# Designing a minibinder for a spider mite cyanate lyase protein

The target is a cyanate lyase C-terminal domain-containing protein from spider mites (Tetranychidae). The site covers its N-terminal segment, the helix that follows, and a nearby patch on a later helix. The binder has 63 residues and three helices. Every structure and binding effect here is computed, not measured.

Target sequence: MRIYSRLFQISSANYARQIMSNQFIKAKESKGLTYQQMAQLLSVNKVWLTSVLHGQNCCDIQLAHRICDTLGISHEYANELTSIPLRGNQNIINDPLIYRFNELFKVYGSSLRGIIHEEFGDGIMSAIDCKIDVTKNEQSRVILRIDGKFLPYYKGQLD

Starting binder, the initial lead: DPEVEEALAELIEFVEALENGEVDDDEVEKFYDKMAKKYSPMAHYKALKLFQPYIQERNQRRQ

The two are predicted to dock like this:
């Protein structure tokens, strides 16, 4: 009984964030702004800014106010952009564009692992200390750049 | 705003139904879908924001 109301408290906060994310995205669309244009206006990484608008990252209040100004949204809603979000969207995995990225990792995952271990050692690439860029070249190809910190696995030291 | 007040009342009713065992957590997504169809996005959002301190205080008292 208590656990259901606690889960509902958490889900209701996440749902409020989703509603405001949709309003920010709608405002962007109604102004005819692209994510690229917003990122340039705000002088921030395009993929990261898009993740803030989609409720998968948060920003400081100064940037939240600038986002609101850019989109013509009242500053009273700026705090929704600063809140630590519930991260992860399982439904997107079935989207054909994203499914192809998953397929890419299934096919090339062992190759990527082998090369990274050979050149960096036993560890992972951070998805937190990680910068992602998406660009379009002159041949209209999608270029995805992922620049992540290498994190070696813990080796059992006590300090 | 009467739309916000009505939406807030429904949120309170639903959490009471959850606590009383009248609905289970499987119905939460269905409830949000109903709310999204019934209320404007901003009225729904404002009701959720008013709901947060209410449910937080209520859960702390019941601990």
């Amino acid at each position: 009984m208590r656990i259901y109301s606690r889960l509902f408290q958490i889900s209701s906060a996440n749902y409020a964030r989703q509603i405001m994310s949709n309003q920010f995205i709608k405002a962007k669309e109604s102004k005819g702004l692209t994510y690229q244009q917003m990122a340039q206006l705000l002088s921030v990484n395009k993929v990261w800014l898009t993740s803030v608008l989609h409720g998968q990252n948060c920003c400081d209040i100064q940037l939240a106010h600038r986002i609101c100004d850019t989109l013509g949204i009242s500053h009273e809603y700026a705090n929704e952009l600063t809140s630590i979000p519930l991260r992860g969207n399982q439904n997107i995995i079935n989207d054909p564009l994203i499914y192809r990225f998953n397929e890419l990792f299934k096919v090339y995952g062992s190759s990527l692992r082998g090369i990274i271990h050979e050149e960096f050692g036993d560890g992972i690439m951070s998805a937190i200390d990680c910068k992602i860029d998406v660009t379009k070249n002159e041949q209209s190809r999608v270029i995805l750049r992922i620049d992540g910190k290498f994190l070696p696995y813990y080796k059992g030291q006590l300090d | 705003d009467p739309e916000v007040e009505e939406a807030l009342a429904e949120l309170i009713e639903f959490v009471e139904a959850l606590e009383n065992g009248e609905v289970d957590d499987d119905e939460v997504e269905k409830f949000y879908d109903k709310m999204a169809k019934k209320y404007s996005p901003m009225a729904h959002y404002k009701a959720l924001k008013l709901f947060q301190p209410y449910i937080q205080e209520r859960n702390q008292r019941r601990q």

Each round applies two changes to the current lead.

## Contacts along the target's first helix

Round 1. How do Val15→Tyr and Tyr45→Thr affect the binder?

Result: They are predicted to weaken binding severely, leaving no reliable pose. In the current lead, helix 1's Val15 meets target Ser5 and Phe8. Helix 3's Tyr45 covers target Ala16, Ile19, Met20 and Tyr77 and hydrogen-bonds to Glu80. Threonine is probably too small to span that surface.

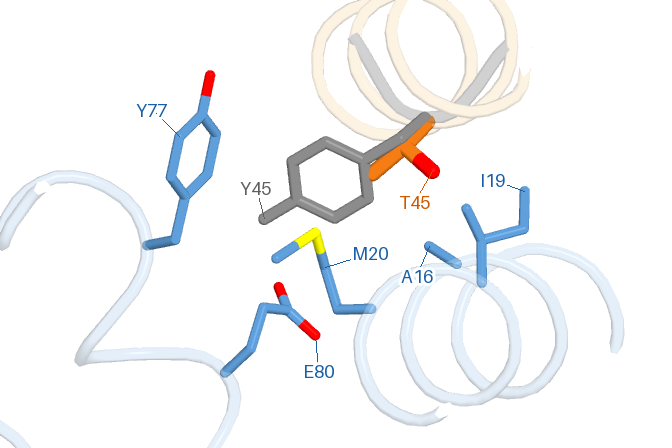
Tyr45→Thr laid onto the earlier pose, with the old side chain gray, the new one orange, and target residues including Ile19 and Tyr77 blue. These views use one predicted model apiece and draw its polar contacts as dashes; the text follows the consensus of the predictions, so the two can differ.

Round 2. What about Glu19→Pro with Tyr45→Leu?

Result: This pair is predicted to diminish binding drastically, and no dependable pose emerges. Proline cannot make loop residue Glu19's hydrogen bond to target Ser5, and leucine lacks tyrosine's broad ring. Either could be responsible.

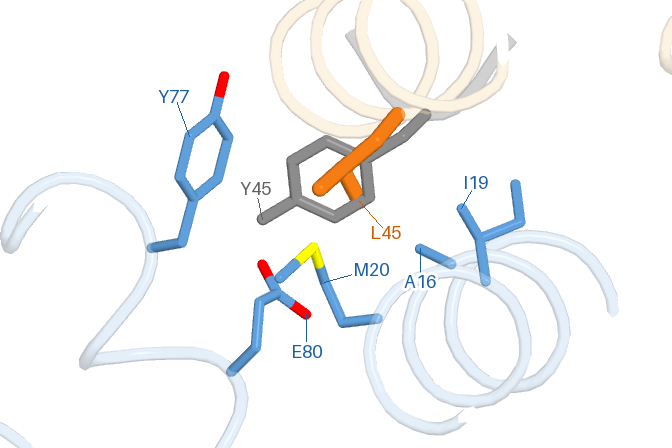
Tyr45→Leu near target Ala16, Ile19, Met20, Tyr77 and Glu80.

Round 3. What follows from Phe31→Asn and Leu48→Ile?

Result: Predicted binding holds level, and the current lead stays. Position 31, in helix 2, now only grazes target Phe8. Position 48, in helix 3, keeps target Ser12 but loses Tyr15 and Ala16. A new hydrogen bond from binder Asp33 to target Tyr15 may compensate.

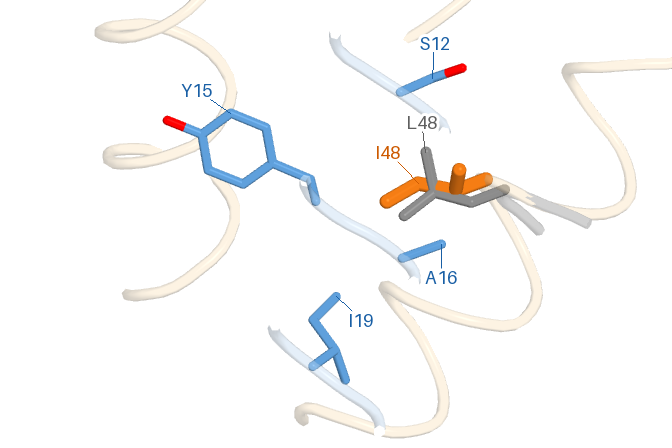
Leu48→Ile beside target Ser12, Tyr15, Ala16 and Ile19.

Round 4. How does the binder take Val15→Phe and Pro41→Trp?

Result: Binding is predicted to stay much the same, so neither is kept. Phe15 retains valine's partners. In helix 3, tryptophan covers target Ile19, Met20, Gln23 and Tyr77, far more than proline did. But binder Met42 loses its hold on that patch, suggesting an even trade.

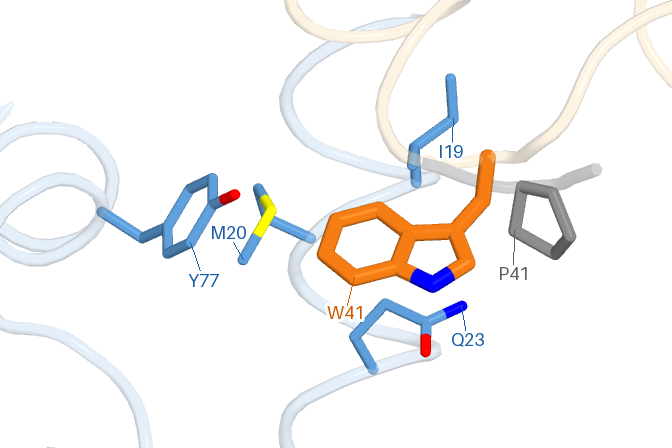
Pro41→Trp by target Ile19, Met20, Gln23 and Tyr77.

Round 5. What do His44→Leu and Leu48→Ser do to helix 3?

Result: Together they are predicted to weaken binding greatly, with no trustworthy pose. His44 normally lies against target Tyr15 and Ile19, with Leu48 alongside. Losing a ring while introducing small, polar serine plausibly leaves this greasy stretch uncovered.

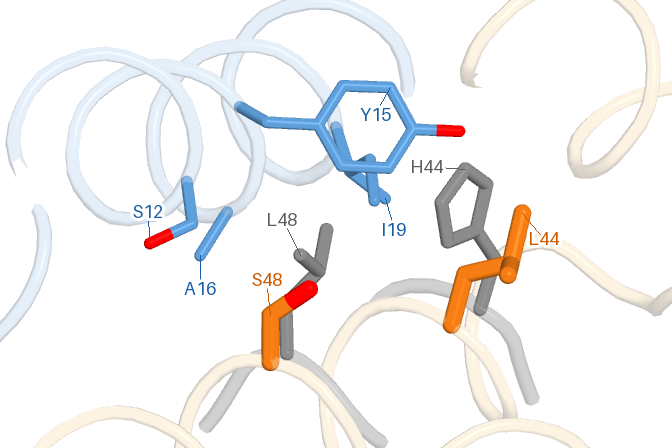
Leu48→Ser and His44→Leu near target Ser12, Tyr15, Ala16 and Ile19.

Round 6. What happens with Leu11→Glu and Tyr32→Phe?

Result: The changes are predicted to diminish binding. The pose shifts, and helix 1 residues 11, 14 and 15 leave target Phe8. In helix 2, position 32 trades target Phe8, Ser11, Ser12 and Tyr15 for Ile10. A charge in the nonpolar cluster around Phe8 is a likely cause.

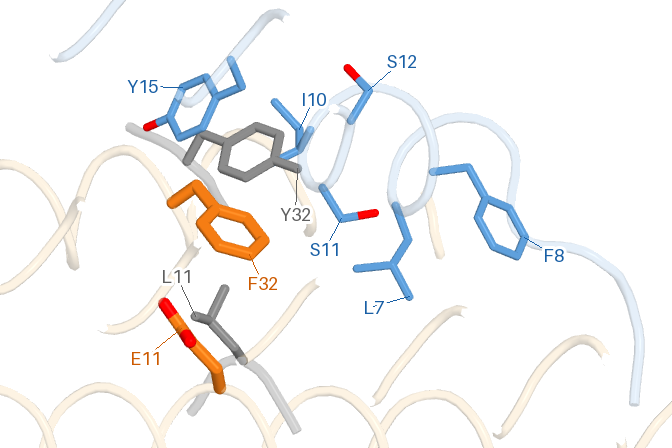
Tyr32→Phe and Leu11→Glu around target Phe8, Ile10 and Tyr15.

## Helix 3 and the binder's loop

Round 7. What is the effect of Glu29→Gln and Gln52→Val?

Result: The pair is predicted to boost binding and joins the current lead. Position 29, in helix 2, has no stable target partner before or after. In helix 3, Val52 gives up glutamine's hydrogen bond to target Ser12 and nestles against Ser12 and Ala13. A compact nonpolar group may suit these small residues, though neither change is tested alone.

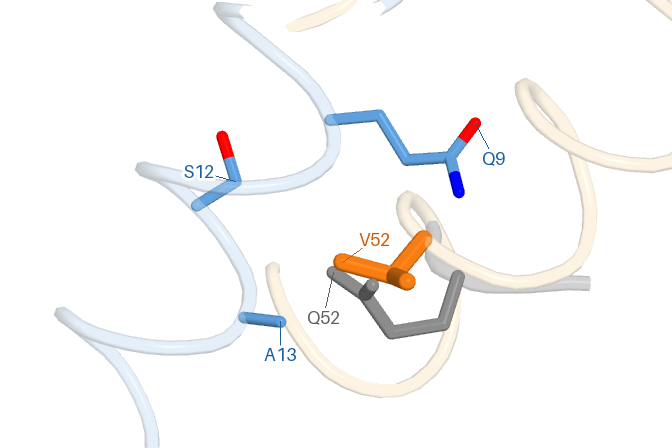
Gln52→Val beside target Gln9, Ser12 and Ala13.

Round 8. How do Lys46→Glu and Ile55→Gln fare in helix 3?

Result: They are predicted to weaken binding sharply. Lys46 only skims target Tyr77; glutamate hydrogen-bonds to it but sits near target Glu76, probably causing repulsion. Gln55 also loses isoleucine's contact with target Gln9.

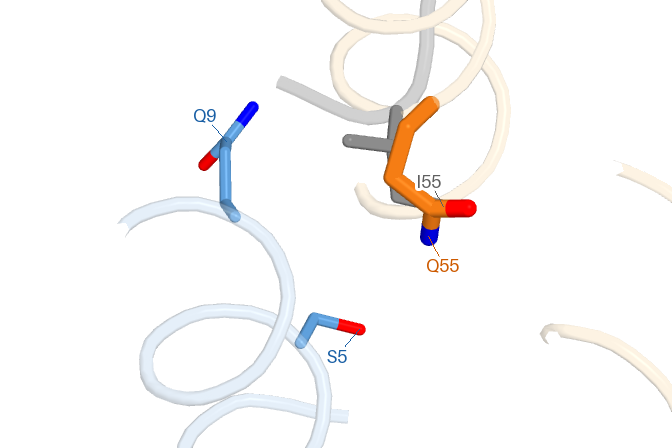
Ile55→Gln near target Ser5 and Gln9.

Round 9. What comes of Glu19→Lys and Met42→Arg?

Result: This combination is predicted to diminish binding. Lys19 forfeits hydrogen bonds to target Arg2 and Ser5. Methionine rests on target Met20, Gln23 and Tyr77, whereas arginine just brushes Tyr77, perhaps because its charge suits that largely nonpolar patch poorly.

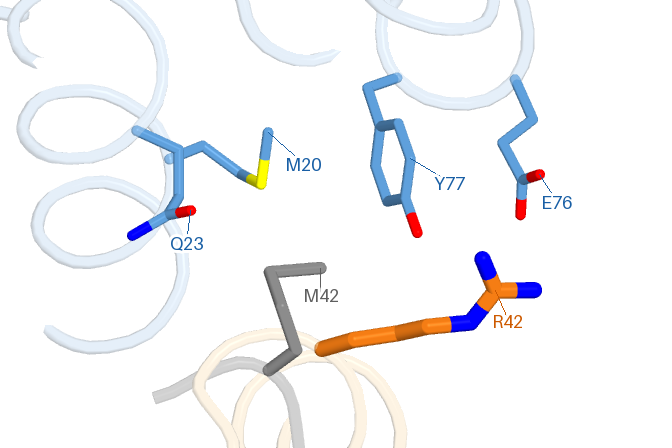
Met42→Arg near target Met20, Gln23, Glu76 and Tyr77.

Round 10. And Phe14→Ser with Val52→Glu?

Result: These are predicted to weaken binding. Ser14, in helix 1, scarcely reaches target Phe8, and Glu52 makes only glancing contact with target Ser12 and Ala13. Both replace a nonpolar side chain with one that likely prefers water.

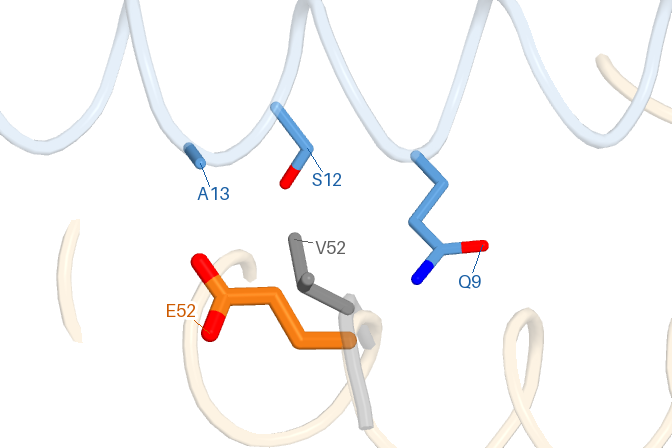
Val52→Glu by target Gln9, Ser12 and Ala13.

## Ring positions in helices 2 and 3

Round 11. What do Val23→Pro and Tyr32→Phe do together?

Result: They are predicted to strengthen binding, and this design becomes the current lead. Phe32 loses tyrosine's hydrogen bonds to target Ser11 and Ser12 but lies against both, plus Phe8 and Tyr15. Pro23 lightly meets target Ser5, Leu7 and Phe8, where valine had no lasting contact, and may stiffen the loop. Binder Glu16 gains hydrogen bonds to target Arg2 and Tyr4. Phenylalanine evidently fits, which points to Leu11→Glu as round 6's problem.

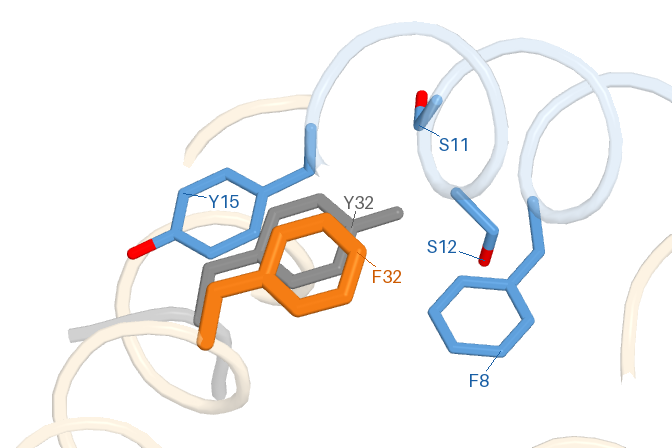
Tyr32→Phe against target Phe8, Ser11, Ser12 and Tyr15.

Round 12. How does helix 3 respond to His44→Phe and Ile55→Val?

Result: The pair is predicted to diminish binding. Phe44 still meets target Tyr15 and Ile19, and Val55 still meets target Tyr4 and Gln9. Binder Gln56 slips off Gln9, but the contacts offer no clear explanation.

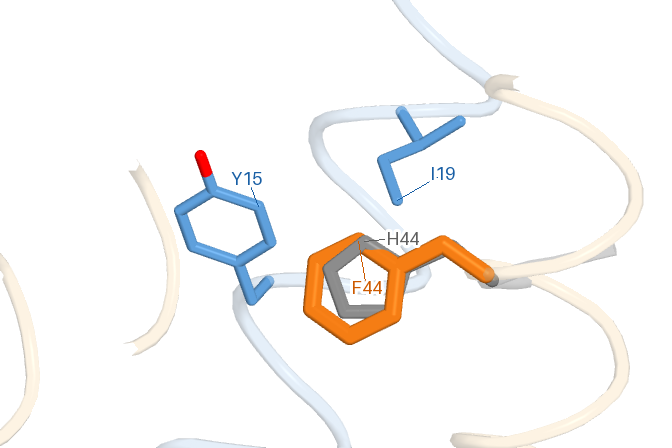
His44→Phe beside target Tyr15 and Ile19.

Round 13. What about Phe31→Ile and Tyr45→Phe?

Result: No real shift in binding is predicted, so the current lead stands. Ile31 maintains contact with target Phe8. Phe45 covers the same surface as tyrosine without hydrogen-bonding to target Glu80, suggesting that the ring matters more than the hydroxyl.

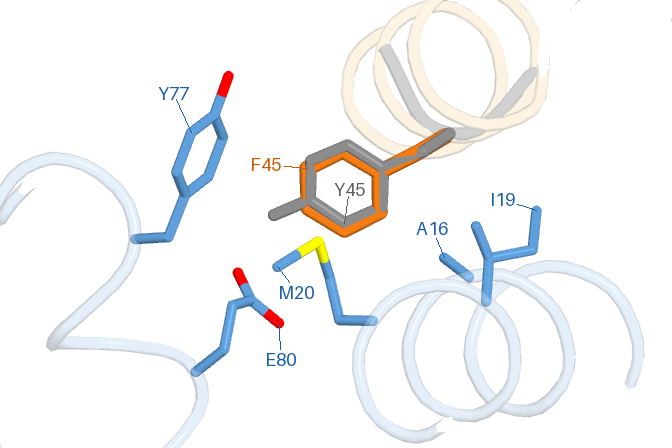
Tyr45→Phe against target Ala16, Ile19, Met20, Tyr77 and Glu80.

Round 14. What follows from Tyr45→Asp and Lys49→Glu?

Result: These changes are predicted to weaken binding profoundly, and the pose becomes uncertain. They remove both the ring and Lys49's salt bridge to target Glu80. In the old pose, both acids would face that glutamate and probably repel it.

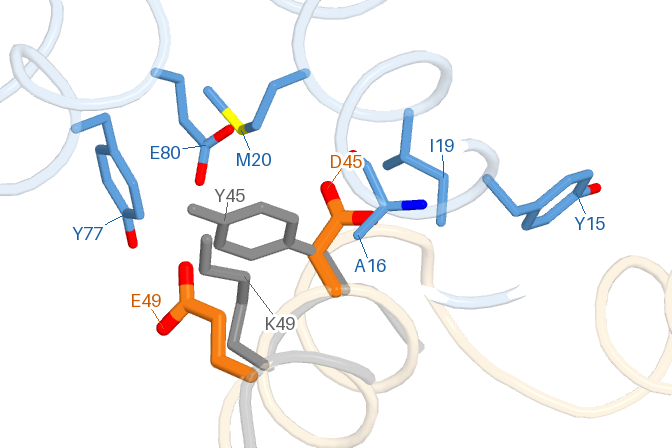
Tyr45→Asp and Lys49→Glu laid onto the earlier pose, near target Ile19, Tyr77 and Glu80.

## Around the target's N-terminus

Round 15. How do Asn20→Trp and Pro23→Phe affect the loop?

Result: They are predicted to diminish binding. Tryptophan only grazes target Met1, whereas asparagine also skims Arg2 and Ile3. Phenylalanine swaps proline's light contacts for a faint one with target Tyr4. Binder Glu16 loses its hydrogen bonds, so the bulk may disturb the local fit.

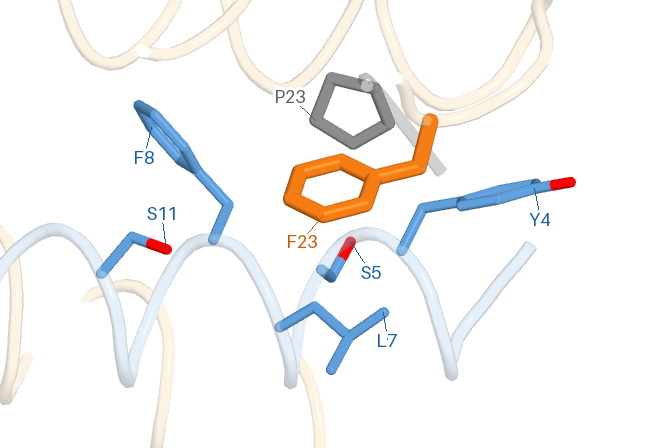
Pro23→Phe near target Tyr4, Ser5, Leu7 and Phe8.

Round 16. What do Arg58→Tyr and Arg62→Glu do at the end of helix 3?

Result: Predicted binding is essentially unchanged, and neither is adopted. Tyr58 rests on target Tyr4 as arginine does, while position 62 moves from target Arg2 and Ile3 to Met1. Positive charge seems dispensable here.

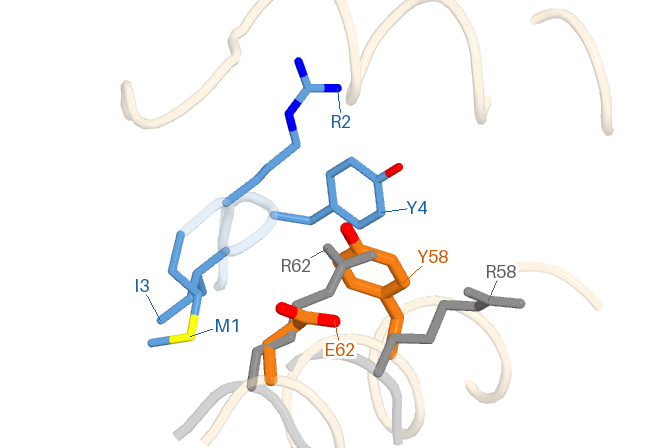
Arg62→Glu and Arg58→Tyr beside target Met1, Arg2, Ile3 and Tyr4.

Round 17. What happens with Val52→Met and Arg62→Trp?

Result: The pair is predicted to weaken binding substantially. Met52 keeps target Ser12 but loses Ala13, and Trp62 leaves target Arg2 and Ile3, hardly reaching Met1. Binder Glu16's hydrogen bonds disappear too. Methionine may be too long for valine's niche.

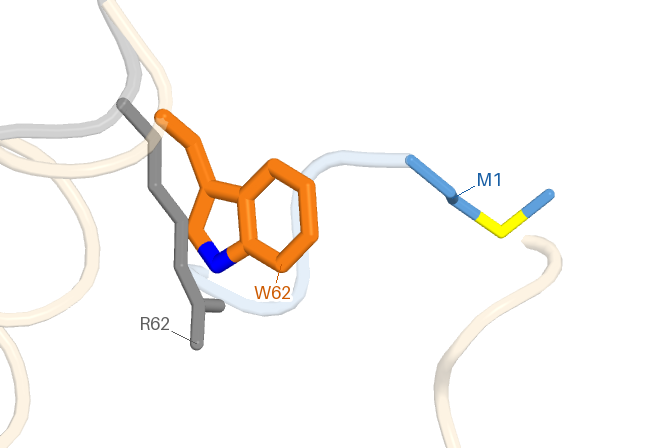
Arg62→Trp near target Met1, with the old binder laid onto the new pose.

Round 18. How do Glu22→Asp and Phe32→Leu fare?

Result: They are predicted to diminish binding greatly. Loop residue Glu22 hydrogen-bonds to target Ser5 and the backbone of Arg6 and Leu7; aspartate loses these bonds, probably for lack of reach. Leu32 keeps most of phenylalanine's partners but loses target Ser12.

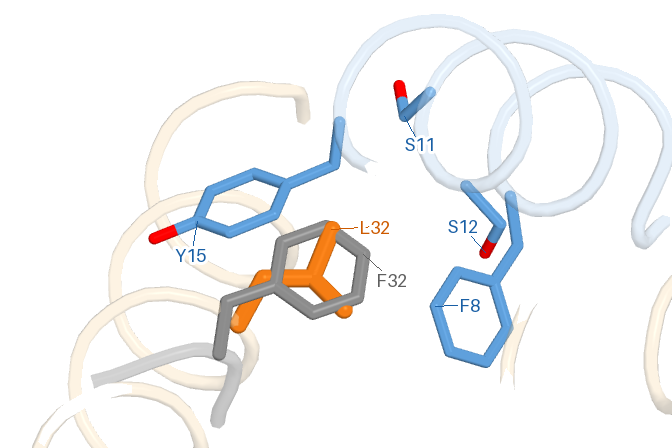
Phe32→Leu beside target Phe8, Ser11, Ser12 and Tyr15.

Round 19. What comes of Asn20→Ala and Gln56→Val?

Result: These are predicted to weaken binding heavily. Ala20 loses asparagine's light contacts, while Val56, in helix 3, still meets target Gln9. Binder Glu16 again loses its hydrogen bonds, hinting that Asn20 supports that arrangement, though the contacts hardly explain so large a drop.

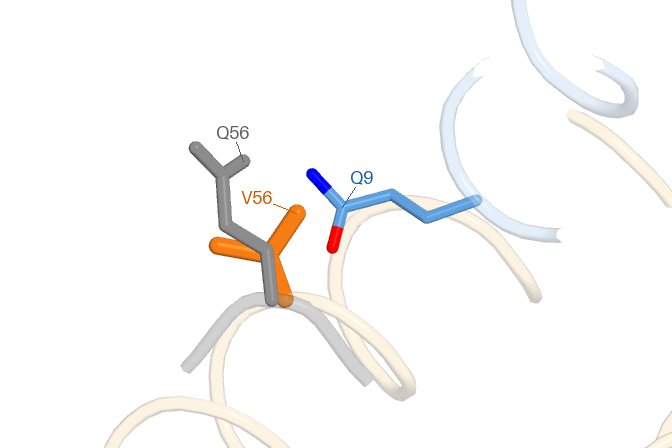
Gln56→Val beside target Gln9.

## The interface as a whole

The best design is round 11's, carrying Val23→Pro, Glu29→Gln, Tyr32→Phe and Gln52→Val. It is predicted to bind far more strongly than the start, with a confidently modelled interface.

Final binder: DPEVEEALAELIEFVEALENGEPDDDEVQKFFDKMAKKYSPMAHYKALKLFVPYIQERNQRRQ

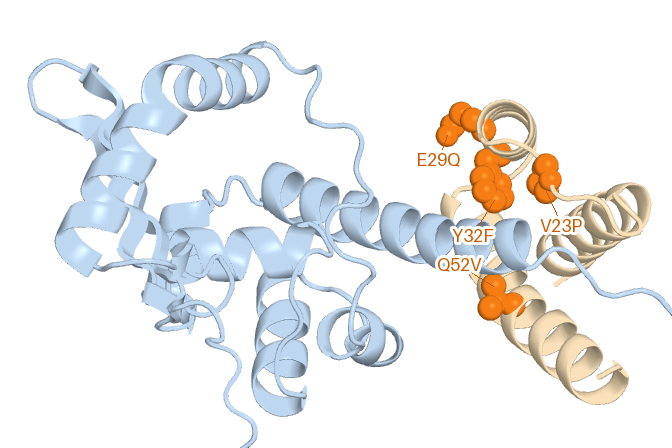
The final complex, with the target pale blue, the binder pale orange and changed side chains as orange spheres.

The predictions favor enclosing target Phe8 with nonpolar binder residues, notably Leu11, Phe14 and Phe32; position 31 is more forgiving. Along helix 3, they favor an aromatic ring at 45, compact valine at 52, and retaining Met42, His44 and Ile55. Position 48 appears to need a branched nonpolar side chain, and Lys49 complements target Glu80. Near the target's N-terminus, they favor the hydrogen bonds of binder Glu16 and Glu22, with Asn20 and Pro23 in the loop.

Because changes come in pairs, each preference is an inference. The predictions argue against charge beside target Phe8, acids facing target Glu76 or Glu80, bulky loop residues, and losing the ring at binder position 45.